Student: This site has a phenylalanine right beside an arginine, an oily ring next to a positive charge. What protein is it?

Tutor: An MbcA/ParS/Xre family antitoxin from Oligoflexus, or possibly one domain of it. The structures and all effects on binding here come from computational prediction, not measurement.

Student: Here is the target: MPNITAPSINQKERDRILTQAVLKAAGILALSQNDLSQIIGESEATMSRTFQGARTIRERSKEGELAVMLIRAFRSLDAIVGGKEQAIRHWFHTSNRHMGEMVPAELVKSVEGLSHVCAYLDAMRGKI

And our three-helix minibinder starts as: DDEFWREFEELFDEFQEAIEEGGLSLDEVFSEDNPEGNRLFRRFLSRLGDRLARLFEEERRRR

The first trial changes binder aspartate 13 to proline, glutamine 16 to asparagine, leucine 45 to isoleucine and phenylalanine 56 to leucine. What do the originals touch?

Tutor: In order, the target's Arg14, Glu13, Phe74 with Arg75, and Arg72. Predicted affinity decreases, and no reliable pose emerges. Proline may disrupt the first helix, but no substitution is isolated.

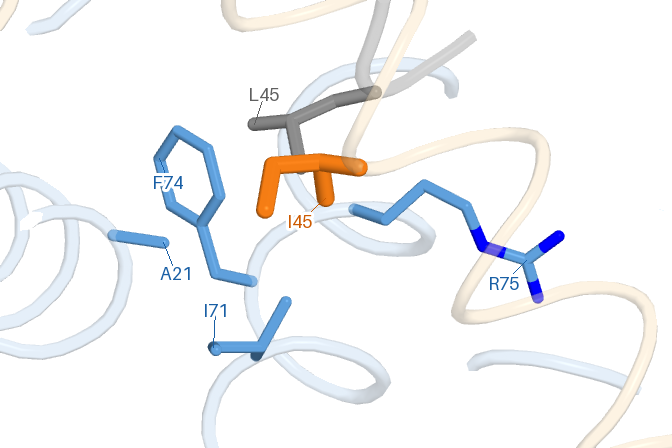
Leucine 45 to isoleucine near target Phe74 and Arg75, with the old side chain gray, the new orange and target residues blue. The close-ups each come from a single predicted structure, whose polar contacts are dashed; the discussion ignores those that don't recur across predictions.

Student: What about tryptophan 5 to methionine, glutamate 9 to serine, aspartate 13 to glutamate and phenylalanine 15 to leucine?

Tutor: Trp5 lies against the target from Glu59 to Val68, both acids pair with its Arg14, and Phe15 meets its Ile17. Predicted affinity decreases. The placement is uncertain, though serine would give up the charge pairing at position 9.

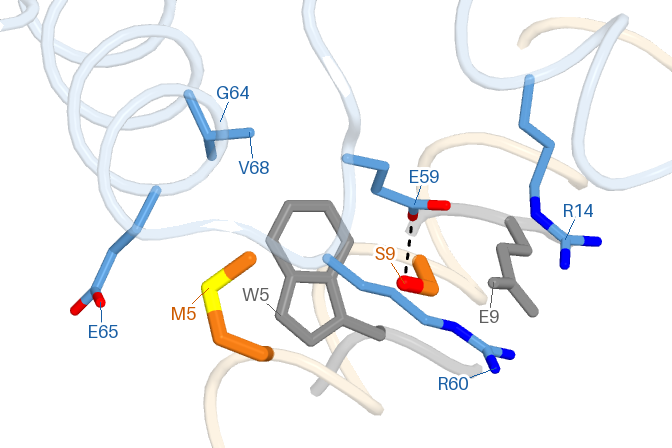
Tryptophan 5 to methionine and glutamate 9 to serine near target Arg14, Glu59 and Arg60.

Student: And aspartate 2 to glutamate, aspartate 13 to serine, leucine 26 to valine and phenylalanine 30 to histidine?

Tutor: The aspartates pair with target Arg60 and Arg14, while Leu26 and Phe30 cover the target helix from Arg16 to Lys24. This set decreases predicted affinity and leaves no dependable pose. Thinner hydrophobic cover could contribute.

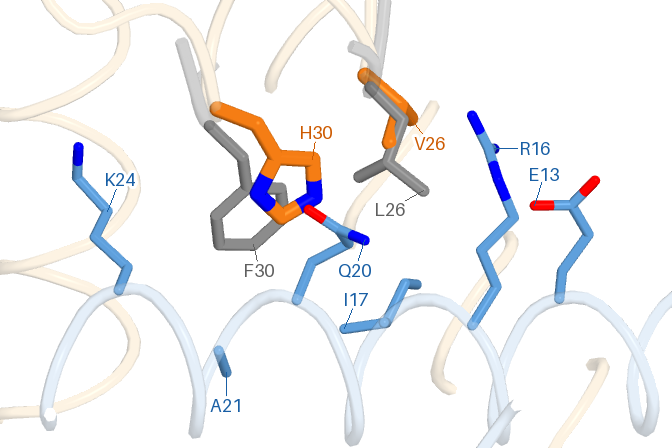
Phenylalanine 30 to histidine and leucine 26 to valine, overlaid on the earlier pose near target Ile17 and Gln20.

Student: Next come glutamate 9 to lysine, phenylalanine 30 to methionine, asparagine 38 to aspartate and phenylalanine 56 to tryptophan.

Tutor: Glu9 pairs with target Arg14 and Arg60, Phe30 and Asn38 reach its Lys24, and Phe56 meets its Arg72. Predicted affinity decreases. The model cannot settle on a complex, perhaps because the arginines repel the new lysine.

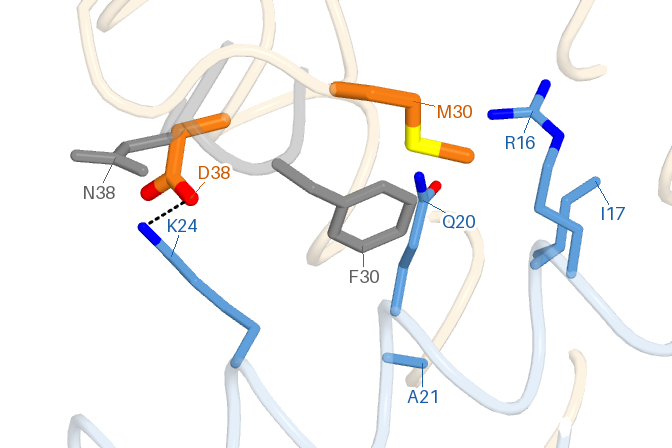
Phenylalanine 30 to methionine and asparagine 38 to aspartate near target Gln20 and Lys24.

Student: Suppose we take arginine 42 to glutamine, leucine 45 to asparagine, serine 46 to lysine and phenylalanine 56 to leucine?

Tutor: These third-helix residues contact target Asp78 and Glu85, Phe74, Arg75, and Arg72, respectively. Predicted affinity decreases, with no trustworthy pose, so the starting design remains the incumbent. Polar asparagine plausibly makes a poor neighbor for the target's ring.

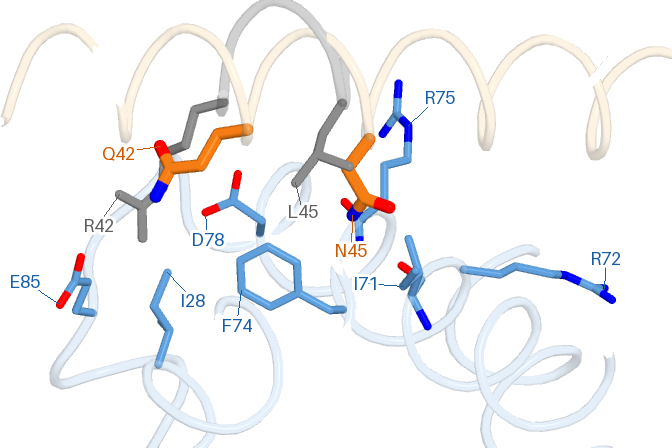
Leucine 45 to asparagine and arginine 42 to glutamine, overlaid on the earlier pose near target Phe74 and Glu85.

Student: How about tryptophan 5 to glutamine, phenylalanine 41 to methionine, serine 46 to alanine and alanine 53 to threonine?

Tutor: Trp5 covers the target patch around Arg60, Phe41 meets its Ala21 and Lys24, Ser46 makes a backbone hydrogen bond with its Arg75, and Ala53 grazes its Arg125. Predicted affinity increases, giving a new incumbent. Gln5 keeps only target Arg60, Met41 adds target Gln20, and Ala46 rests against target Arg75. Binder Asp13 now hydrogen-bonds to the backbone of target Ile9. The binder may be reseating, but the credit belongs to the set.

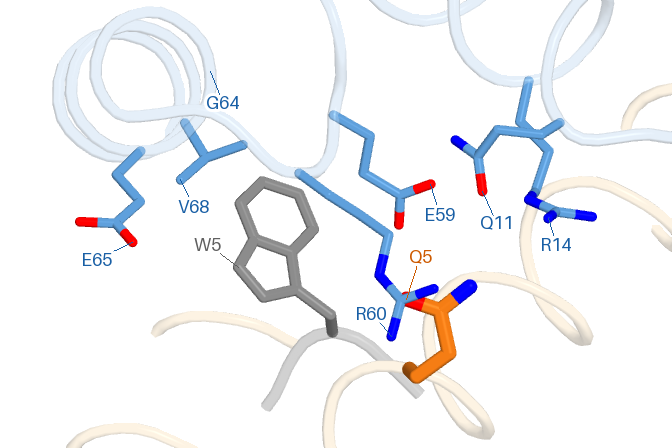
Tryptophan 5 to glutamine near target Glu59, Arg60 and Val68.

Student: From there, glutamate 17 to glutamine, phenylalanine 30 to tyrosine and aspartate 50 to isoleucine?

Tutor: Glu17 has no steady partner, Phe30 covers target Arg16, Ile17 and Gln20, and Asp50 forms salt bridges with target Arg75 and Arg125. Predicted affinity decreases sharply. No pose is convincing, and leaving those arginines without their acid is a likely cause.

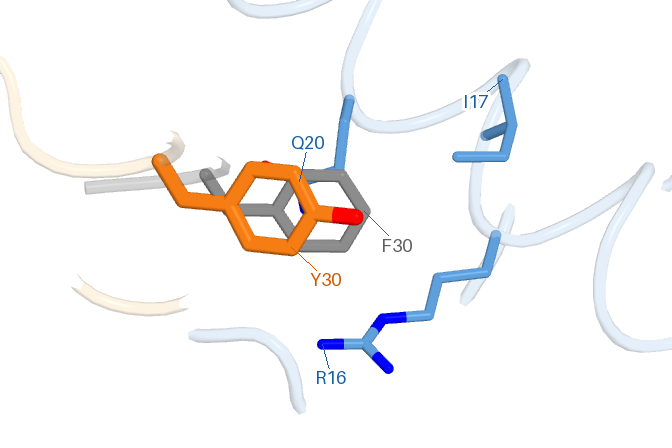
Phenylalanine 30 to tyrosine near target Arg16, Ile17 and Gln20.

Student: What does glutamine 16 to alanine do alone?

Tutor: Gln16 sits against target Ile9. The substitution increases predicted affinity and is kept. Alanine holds that contact, while binder Phe12 gains target Leu18 and binder Arg42 gains target Lys24. A small, helix-favoring side chain may let the surfaces settle together.

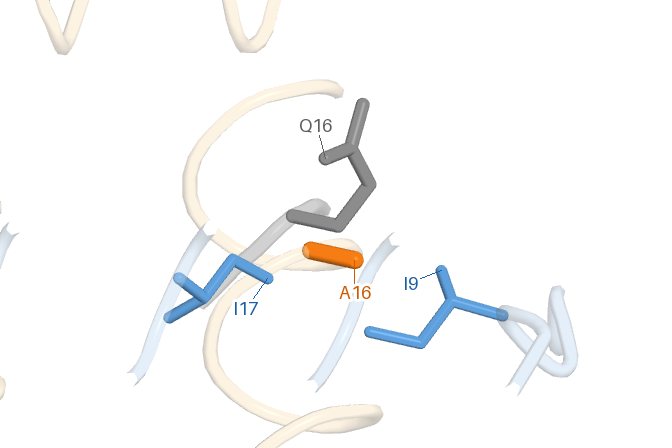
Glutamine 16 to alanine near target Ile9 and Ile17.

Student: Now phenylalanine 30 to leucine, methionine 41 to glycine and leucine 45 to proline?

Tutor: Phe30 and Met41 span target Arg16 to Lys24, and Leu45 nestles among its Ala21, Lys24, Ile71 and Phe74. There is a large decrease in predicted affinity, and no credible pose. Glycine and proline probably destabilize the third helix while stripping away its packing.

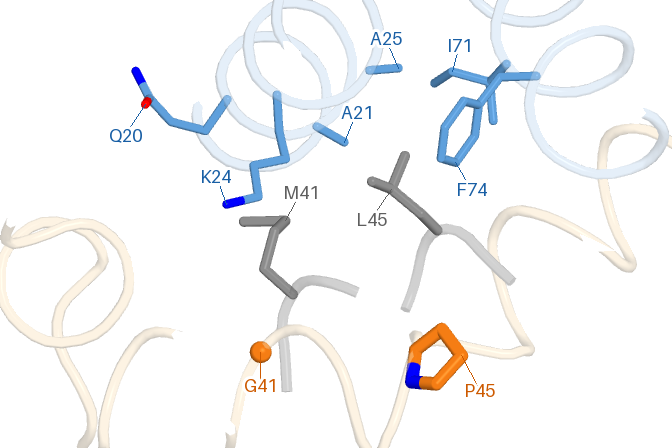
Leucine 45 to proline and methionine 41 to glycine, overlaid on the earlier pose near target Ala21, Lys24 and Phe74.

Student: And aspartate 13 to arginine?

Tutor: Asp13 hydrogen-bonds to the backbone of target Ile9. Predicted affinity decreases. Arginine touches target Pro7 instead, and binder Glu9 loses its salt bridge to target Arg14. Presumably arginine cannot replace aspartate as a hydrogen-bond acceptor, and its charge is unwelcome near that target arginine.

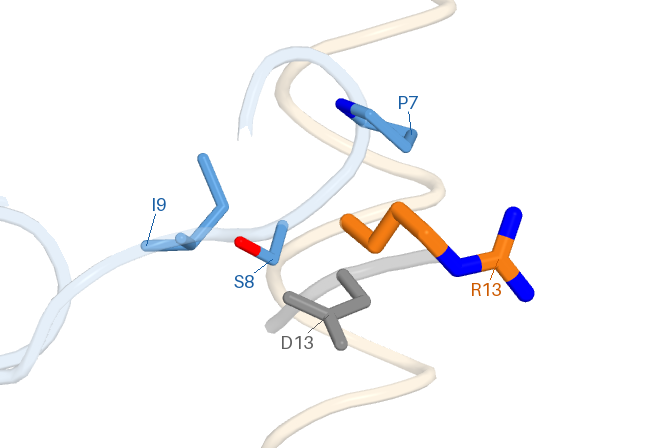
Aspartate 13 to arginine near target Pro7, Ser8 and Ile9.

Student: What about phenylalanine 4 to arginine?

Tutor: Phe4 has no steady target contact by now. Predicted affinity increases, and this becomes the incumbent. Arg4 has no steady partner either, and binder Gln5 and Ala16 lose contacts, so the interface doesn't explain the gain.

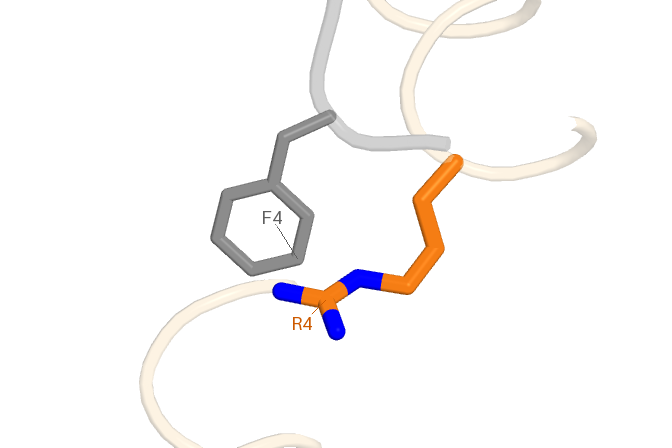
Phenylalanine 4 to arginine, with the old binder overlaid on the new pose and no target residue close enough to draw.

Student: Then leucine 26 to tyrosine, phenylalanine 44 to tyrosine and alanine 46 to methionine?

Tutor: Leu26 and Phe44 both press on target Ile17, Phe44 also meets its Ala21, and Ala46 its Arg75. Predicted affinity decreases steeply, with no well-defined complex. Each side chain grows, so crowding is plausible, as is the cost of burying hydroxyls.

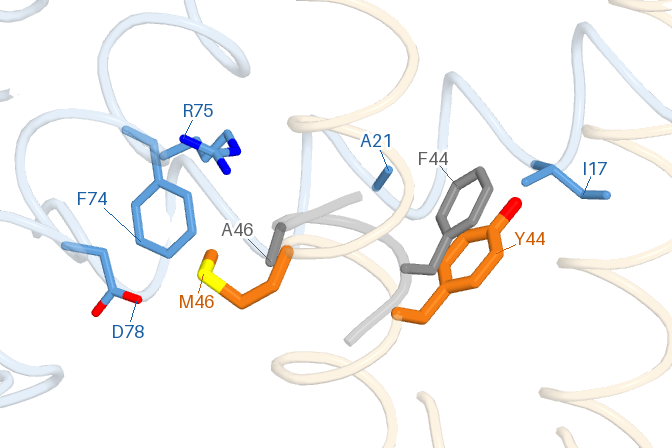
Alanine 46 to methionine and phenylalanine 44 to tyrosine near target Ile17, Ala21 and Arg75.

Student: How do aspartate 1 to serine, phenylalanine 8 to isoleucine, glutamate 9 to aspartate and leucine 45 to isoleucine fare?

Tutor: Asp1 has no steady contact, Phe8 meets target Glu59, Glu9 pairs with its Arg14, and Leu45 sits by its Phe74. Together they increase predicted affinity, and all are carried forward. Asp9 keeps the salt bridge despite nearby target Glu59, Ile8 only brushes the target, and Ile45 retains target Ala21, Lys24 and Phe74. The contacts offer no clear reason for the gain. Ile45 also appeared in the first trial, so a losing set need not condemn each member.

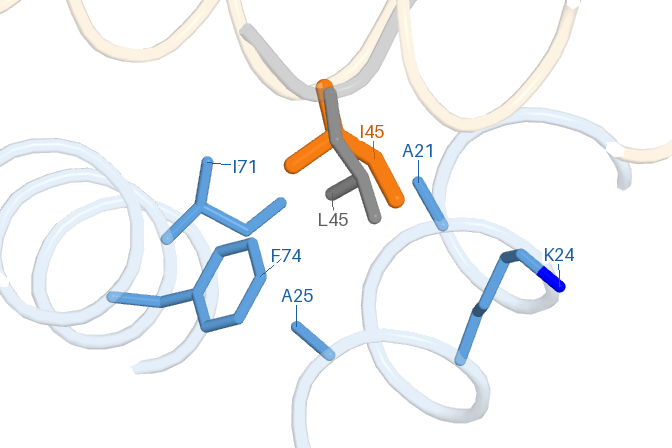
Leucine 45 to isoleucine near target Ala21, Lys24 and Phe74.

Student: And leucine 11 to alanine, glutamate 20 to histidine and phenylalanine 30 to leucine?

Tutor: Only Phe30 has steady contacts, with target Arg16, Ile17 and Gln20. Predicted affinity increases, making this the incumbent. His20 reaches target Ala6 and Pro7, and Leu30 keeps target Arg16 and Gln20. Elsewhere, binder Thr53 gains a hydrogen bond to target Ser76, and Phe56 meets target Ala119. The wider footprint may help, though no single substitution can claim the gain.

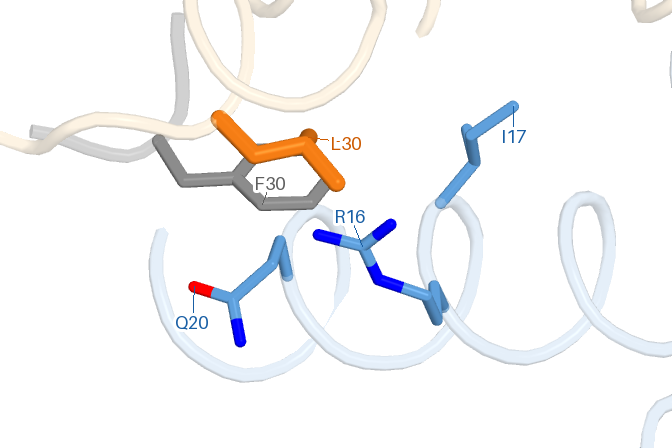
Phenylalanine 30 to leucine near target Arg16, Ile17 and Gln20.

Student: What of glutamate 14 to aspartate?

Tutor: Glu14 makes no lasting target contact. Predicted affinity is essentially unchanged, so the incumbent stays. Aspartate finds no partner either and keeps the charge, which probably explains it.

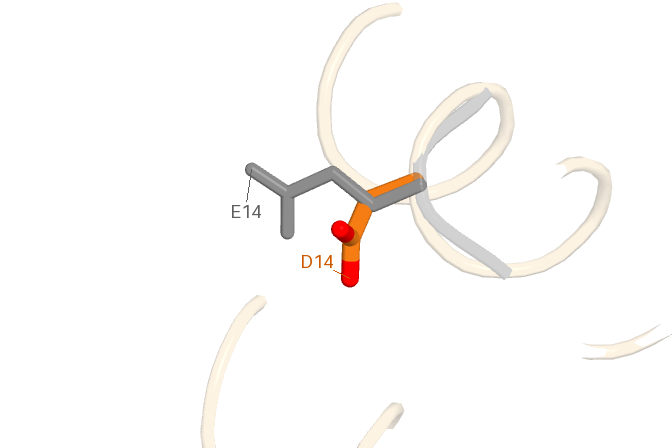
Glutamate 14 to aspartate, with no target residue close enough to draw.

Student: And glutamate 17 to arginine?

Tutor: Glu17 also lacks a steady partner. Predicted affinity holds about level, and the substitution is not kept. Arginine merely skims target Pro7, apparently too little to matter.

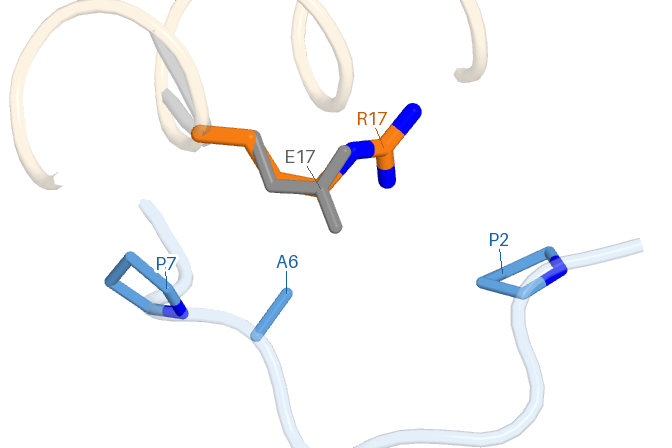
Glutamate 17 to arginine near target Pro2, Ala6 and Pro7.

Student: Which design comes out best?

Tutor: The one that introduced Ala11, His20 and Leu30. Its modelled interface is confident, and its predicted affinity is far above the starting design's. Its sequence is: SDERQREIDEAFDEFAEAIHEGGLSLDEVLSEDNPEGNRLMRRFIARLGDRLTRLFEEERRRR

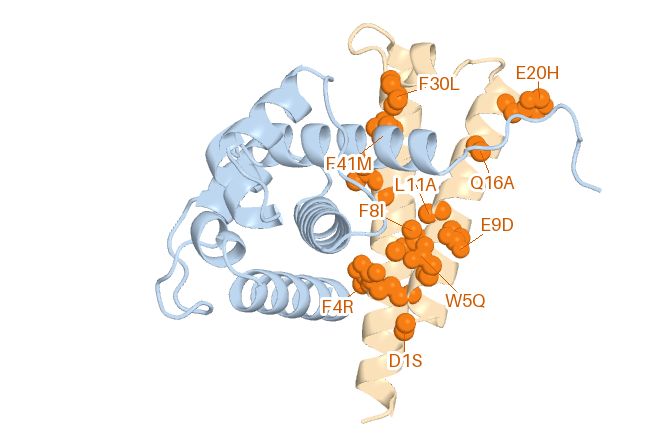
The final complex, target pale blue and binder pale orange, with side chains that differ from the start as orange spheres.

Student: So what does this target want from a binder?

Tutor: The predictions favor a hydrophobic center: binder Phe12, Phe15, Leu26 and Phe44 around target Ile17, Met41 and Ile45 against its Ala21 and Lys24, and Ile45 also reaching its Phe74. Around that, they favor complementary charges, with acids at binder positions 9, 27 and 50 facing target Arg14, Arg16, and Arg75 with Arg125, and binder Arg42 facing target Glu85. Small alanines suit binder positions 16 and 46, while Thr53 supplies hydrogen bonds to target Ser76 and Asp122.

They disfavor arginine at binder position 13. More tentatively, since these changes came in groups, they argue against removing the acid at 9 or 50, adding bulk at 26, 44 and 46, and putting proline or glycine into the contact helices.